# Side-chain substitutions in a minibinder against ribosomal protein uS8

The target is small ribosomal subunit protein uS8 from the Patescibacteria group.

Target sequence: MKNKKTKKKIGNINYPVGDFLTRLKNGSLAGKKTVEVQPSRLIAAVAKVLREENYLEEIREEEKQLVLRMSYRKKEPVITDIKLISKPGLRIYITRDEIEKRRSPSILIVSTPKGVMSSREAIKKGVGGEVIAEIL

The site comprises strand and loop residues from Lys83 to Tyr93 and Ile94, together with nearby Glu98, Arg103 and Glu134. A 72-residue minibinder meets it mainly through its second and third helices.

Starting binder sequence: DDRELTEEQREELLALAREAYRLVKKYGESDAINMFVHRGLQRIARKHRDDYGFIAQNFVDIFEAVEEAEEQ

All structures and binding outcomes here are computed predictions, and none comes from an assay. Each candidate carries one or two substitutions in the binder and is compared with the template, the best design up to that point.

(1) Put simply, Y52S is predicted to make the binder hold the target far less tightly. In the template, Tyr52 on helix 3 hydrogen-bonds to the backbone of target Tyr93 and rests against target Ile94 and Glu98. With serine, no reliable binding arrangement emerges. Serine keeps a hydroxyl but probably lacks the reach and bulk to replace the ring. Tyr52 is retained.

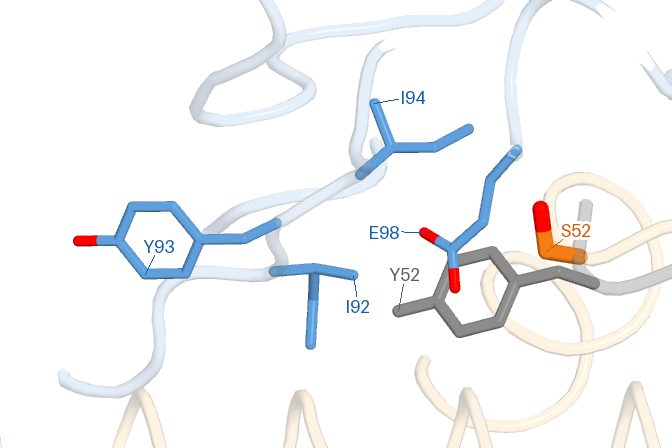
Y52S near target Ile92, Tyr93, Ile94 and Glu98, with the old side chain in gray, the new one in orange and target residues in blue. Here and below, any dashes link polar atoms that lie close in one sampled model; the description keeps to bonds found in a majority of the models.

(2) For the binder carrying V24I, predicted association with the target is favored over the template. Val24 on helix 1 touches target Gly89, whereas isoleucine, one carbon larger, reaches target Ile10 and Leu90. This added nonpolar contact plausibly outweighs two losses: the salt bridge from binder Glu29 to target Arg91, and the packing of binder Glu64 on target Lys87. The candidate becomes the template.

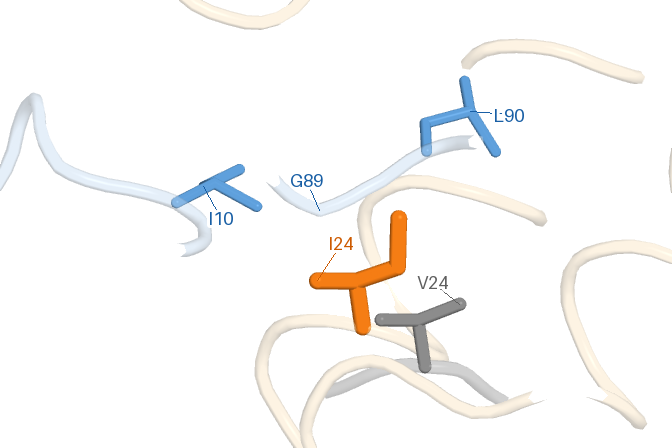
V24I beside target Ile10, Gly89 and Leu90.

(3) In terms of predicted binding, N34D with Y52S is a large step backward. Asn34 on helix 2 hydrogen-bonds to the backbone of target Arg91 and lies against Arg91 and Tyr93. Aspartate removes its side-chain hydrogen-bond donor, and the complex cannot be modelled with confidence. Because Y52S has that effect alone, the contribution of N34D is unknown. Neither is kept.

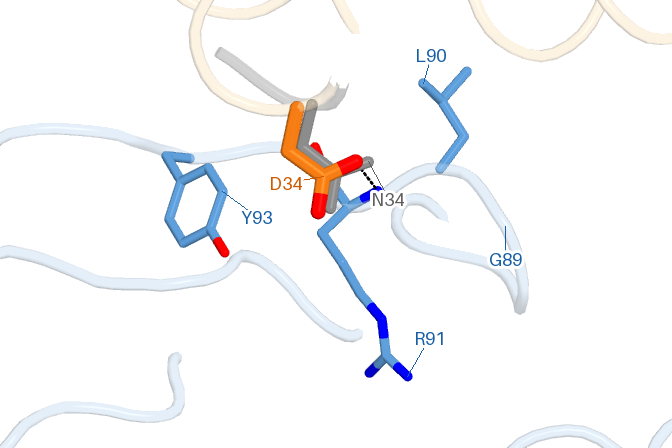
N34D near target Gly89, Leu90, Arg91 and Tyr93.

(4) In the F63W variant, the modelled interaction is about as strong as in the template. Phe63 on helix 3 contacts target Lys87 and Leu90, while tryptophan contacts only Leu90. Elsewhere, binder Val60 and Glu64 gain packing, but Ile24 leaves target Leu90 and Glu67 loses a salt bridge to target Lys87. The larger ring appears to redistribute contacts without net benefit, and Phe63 stays.

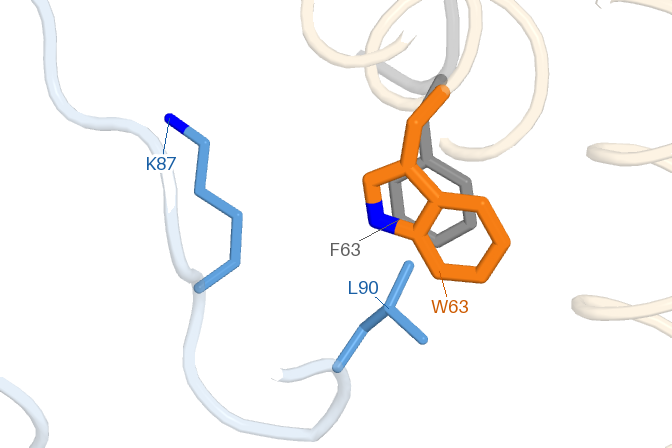
F63W beside target Lys87 and Leu90.

(5) K25Q leaves the computed affinity essentially unchanged. Neither lysine nor glutamine at this helix 1 position makes a lasting contact with the target, which likely explains why the charge is dispensable. Shifts elsewhere, including a new salt bridge from binder Asp50 to target Arg103, bring no overall gain. The template stands.

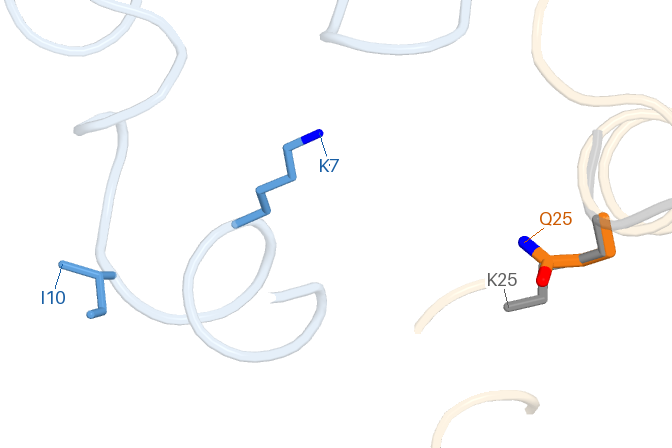
K25Q with target Lys7 and Ile10.

(6) The Q42L form of the binder is predicted to grip the target much less tightly. Gln42 on helix 2 hydrogen-bonds to target Glu98. Leucine still touches that residue but offers its carboxylate no polar partner, a likely cause of the penalty. Binder Ile24 also loses target Leu90, and new packing by binder Tyr52 and Gln57 does not compensate. Gln42 is retained.

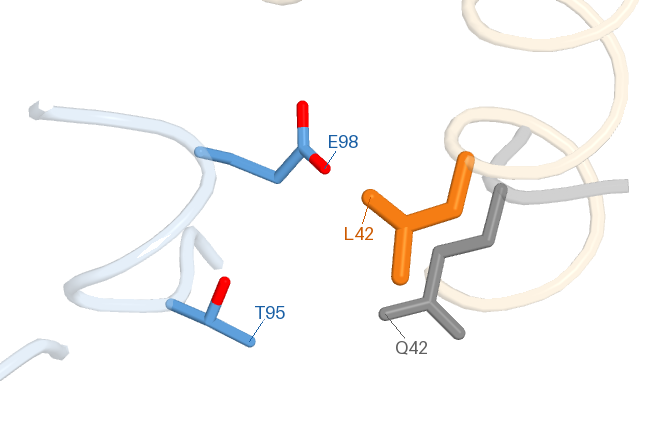
Q42L near target Thr95 and Glu98.

(7) Put simply, G53S with A56M makes the binder adhere more tightly in the prediction. Both positions lie on helix 3, where Gly53 has no stable target contact and Ala56 only grazes target Ile92. Ser53 now hydrogen-bonds to and lies against target Arg102, while Met56 extends to target Ile85, Ile92 and Val131. Methionine's flexible chain seems well suited to this nonpolar patch, although the two contributions cannot be separated. Both enter the template.

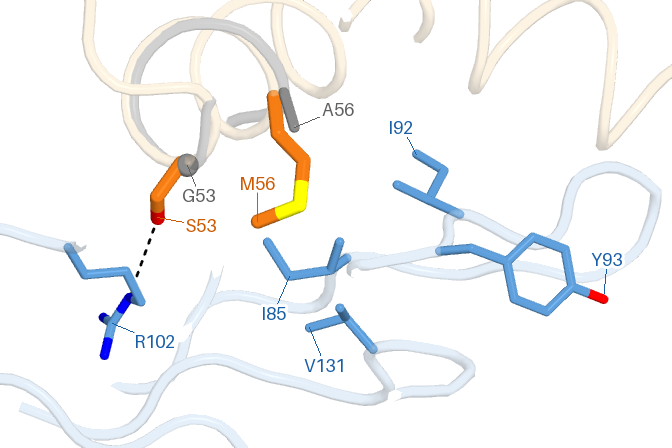
A56M and G53S with target Ile85, Ile92, Tyr93, Arg102 and Val131.

(8) For the binder carrying H38F, computed association is favored over the template. His38 on helix 2 lies against target Tyr93 and hydrogen-bonds to target Glu98. Phenylalanine keeps the ring contact and gives up the hydrogen bond, while binder Tyr52 gains packing on Tyr93. A more hydrophobic cluster around this target tyrosine may be worth more than the lost bond. H38F is carried forward.

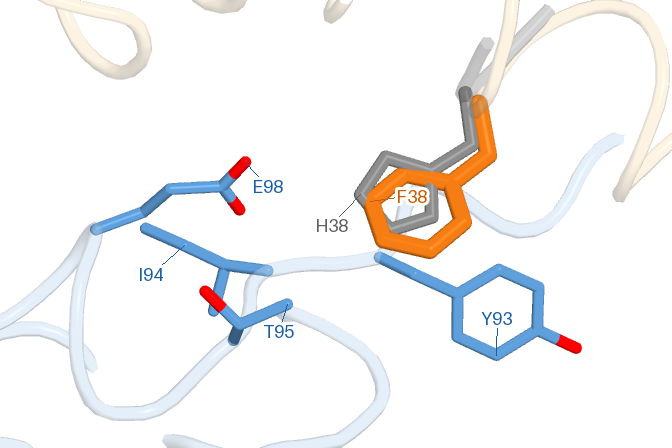
H38F near target Tyr93, Ile94, Thr95 and Glu98.

(9) In terms of predicted binding, E67Q is neither a gain nor a loss. Glu67 on helix 3 only brushes target Lys87. Glutamine instead contacts target Lys9 and hydrogen-bonds to the backbone of target Ile10, while binder Phe63 loses its contact with Lys87. These changes may offset each other, and the substitution is not adopted.

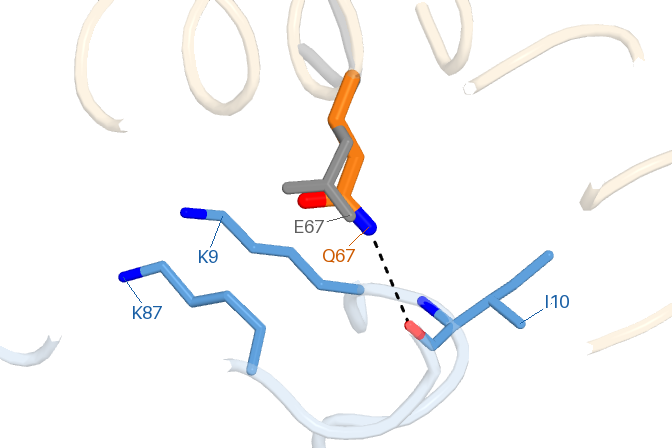
E67Q with target Lys9, Ile10 and Lys87.

(10) In the Y52M variant, the modelled interaction is far weaker than in the template. Methionine preserves the packing on target Ile94 and Glu98 but loses both the backbone hydrogen bond to target Tyr93 and the packing on that residue. Binder Gln57 and Val60 also alter their contacts with target Lys83. Nonpolar bulk alone thus appears insufficient at position 52, and tyrosine stays.

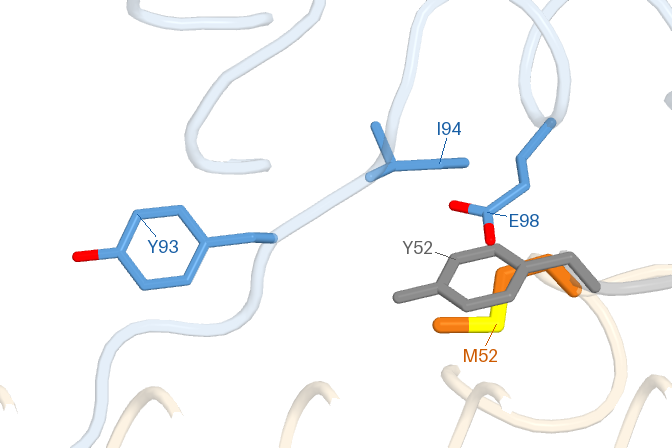
Y52M beside target Tyr93, Ile94 and Glu98.

(11) Q57F sharply lowers the predicted affinity. Gln57 on helix 3 makes a backbone hydrogen bond with target Lys83 and also hydrogen-bonds to target Glu134. With phenylalanine, the binder docks differently, placing the ring against target Arg41, Leu42, Ala45 and Val116. The ring cannot replace the amide's hydrogen bonding, which may help fix the original orientation. Gln57 is retained.

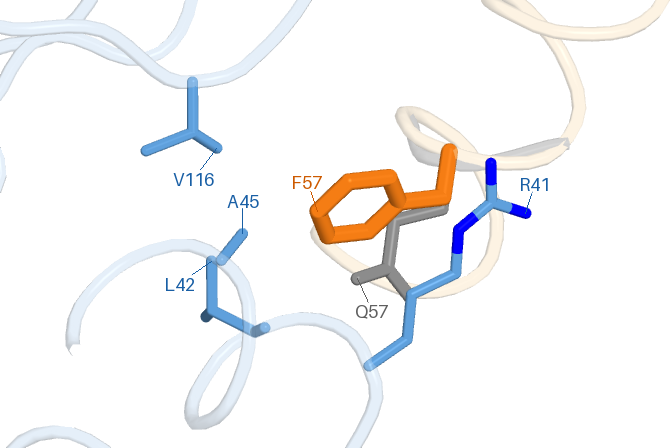
Q57F with target Arg41, Leu42, Ala45 and Val116, shown with the template superimposed on the candidate.

(12) The Y52K form is expected to grip the target less tightly. Lysine keeps the hydrogen bond to the backbone of target Tyr93 and the packing on Ile94 and Glu98, and it adds a salt bridge to Glu98. It does not, however, pack on Tyr93. The penalty is milder than with serine or methionine, suggesting that polar contacts recover part of tyrosine's contribution but do not replace its ring. The template is unchanged.

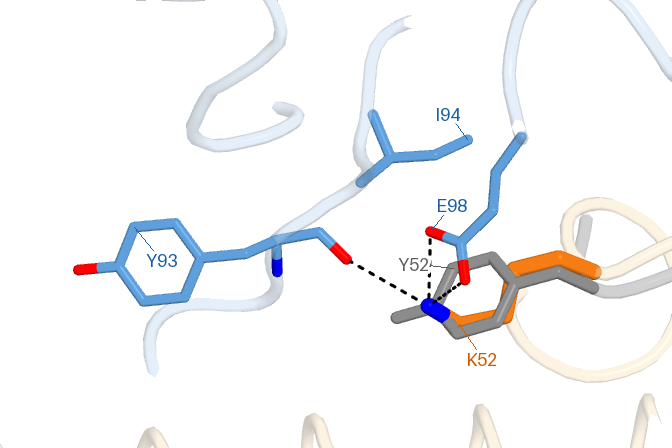
Y52K beside target Tyr93, Ile94 and Glu98.

(13) Put simply, F38L with S53W is predicted to loosen the binder's hold greatly. Leu38 still touches target Tyr93, though without an aromatic ring. Trp53 spreads across target Ile94, Arg102, Leu108 and Glu134 but lacks serine's hydrogen bond to Arg102, and binder Met56 loses target Val131. Tryptophan may crowd helix 3 out of position, but either substitution could be responsible. Neither is kept.

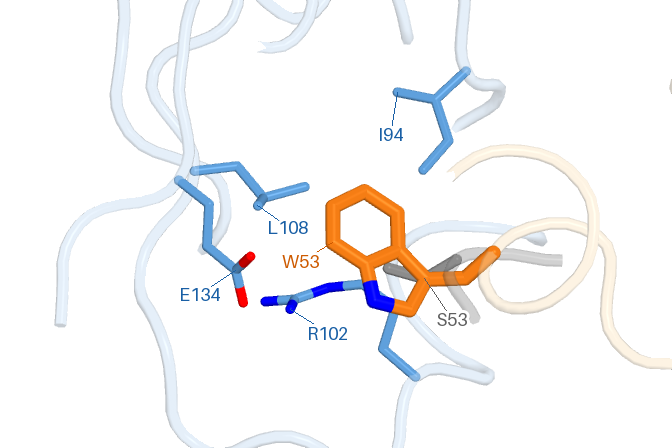
S53W with target Ile94, Arg102, Leu108 and Glu134.

(14) For the binder carrying D51F, predicted association is strongly disfavored relative to the template. Asp51, in the loop before helix 3, makes only glancing contact with target Lys101, Arg102 and Arg103, yet the phenylalanine candidate yields no dependable model of the complex. Such light contacts do not explain so large an effect. Aspartate may complement this basic stretch electrostatically or support the binder's own loop, and it is retained.

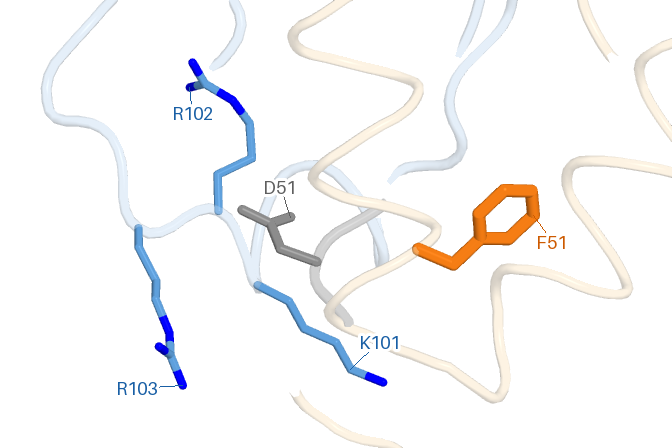
D51F near target Lys101, Arg102 and Arg103, shown with the candidate superimposed on the template.

(15) In terms of computed binding, E64K is roughly level with the template. Glu64 on helix 3 forms a salt bridge with target Lys87, whereas lysine has no persistent target contact. The tolerance of a charge reversal suggests that this pair contributes little, perhaps because water competes for both partners. Glu64 stays.

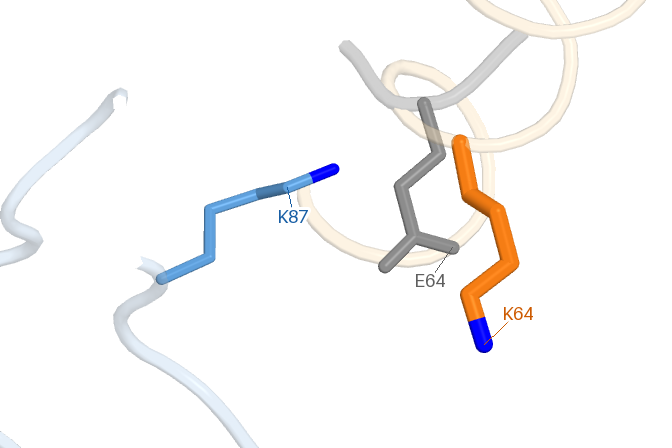
E64K with target Lys87.

(16) In the D61A variant, the predicted interaction is about as strong as in the template. Alanine removes the salt bridge from Asp61 on helix 3 to target Lys83, and binder Gln57 and Val60 also lose contacts with that lysine. These links to Lys83 therefore appear dispensable, and their loss is unlikely to explain the results of candidates 10, 12 and 13. The substitution is not adopted.

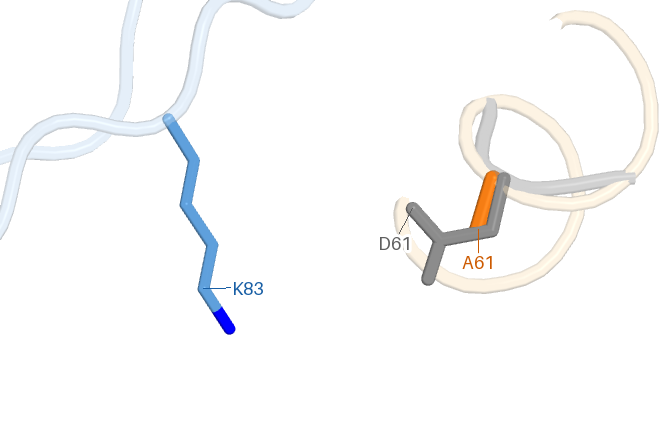
D61A with target Lys83.

(17) E29I with M56N greatly reduces the expected affinity. In the template, the loop residue Glu29 touches target Gly89, and Met56 covers target Ile85, Ile92 and Val131. The candidate has no reliably predicted binding arrangement. Short, polar asparagine is probably a poor match for that nonpolar patch, but an effect of E29I cannot be excluded. Neither is kept.

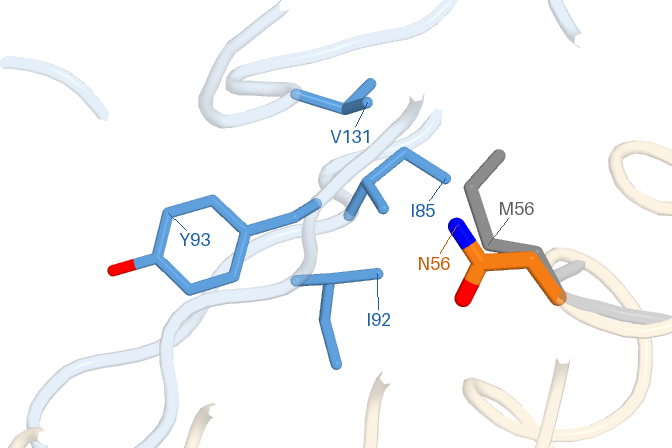
M56N near target Ile85, Ile92, Tyr93 and Val131, shown with the candidate superimposed on the template.

The best design overall is candidate 8, which combines V24I, H38F, G53S and A56M. Its interface is modelled with confidence, and it is predicted to bind far better than the starting design.

Final binder sequence: DDRELTEEQREELLALAREAYRLIKKYGESDAINMFVFRGLQRIARKHRDDYSFIMQNFVDIFEAVEEAEEQ

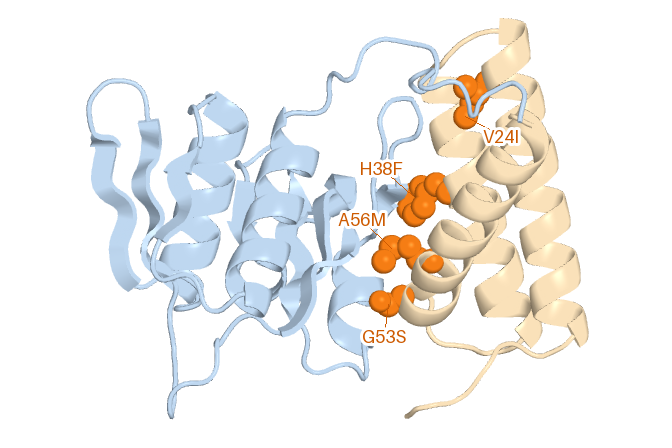
The final complex, with the target in pale blue, the binder in pale orange and the side chains that differ from the start as orange spheres.

For this target, the predictions favor a hydrophobic core supported by a few well-placed hydrogen bonds. Binder position 52 is best served by tyrosine, which both bonds to the backbone of target Tyr93 and packs around it. Phenylalanine is preferred to histidine at position 38, beside the same target residue, and isoleucine to valine at position 24, near target Leu90. A long nonpolar side chain at 56, over target Ile85, Ile92 and Val131, and a small polar one at 53, facing target Arg102, are favored as a pair. Binder Asn34, Val37, Phe59 and Val60 also line the interface, but their individual importance is untested.

The predictions also favor keeping Gln42 opposite target Glu98, Gln57 opposite target Glu134, and Asp51 near the target's basic stretch from Lys101 to Arg103. They weigh against hydrophobic replacements at these three positions and against serine, methionine or lysine at 52. Tryptophan at 53 and asparagine at 56 are suspect, although each appears only alongside another substitution. Enlarging Phe63 brings no predicted gain, and the charges at binder positions 25, 61, 64 and 67, taken one at a time, matter little to modelled binding.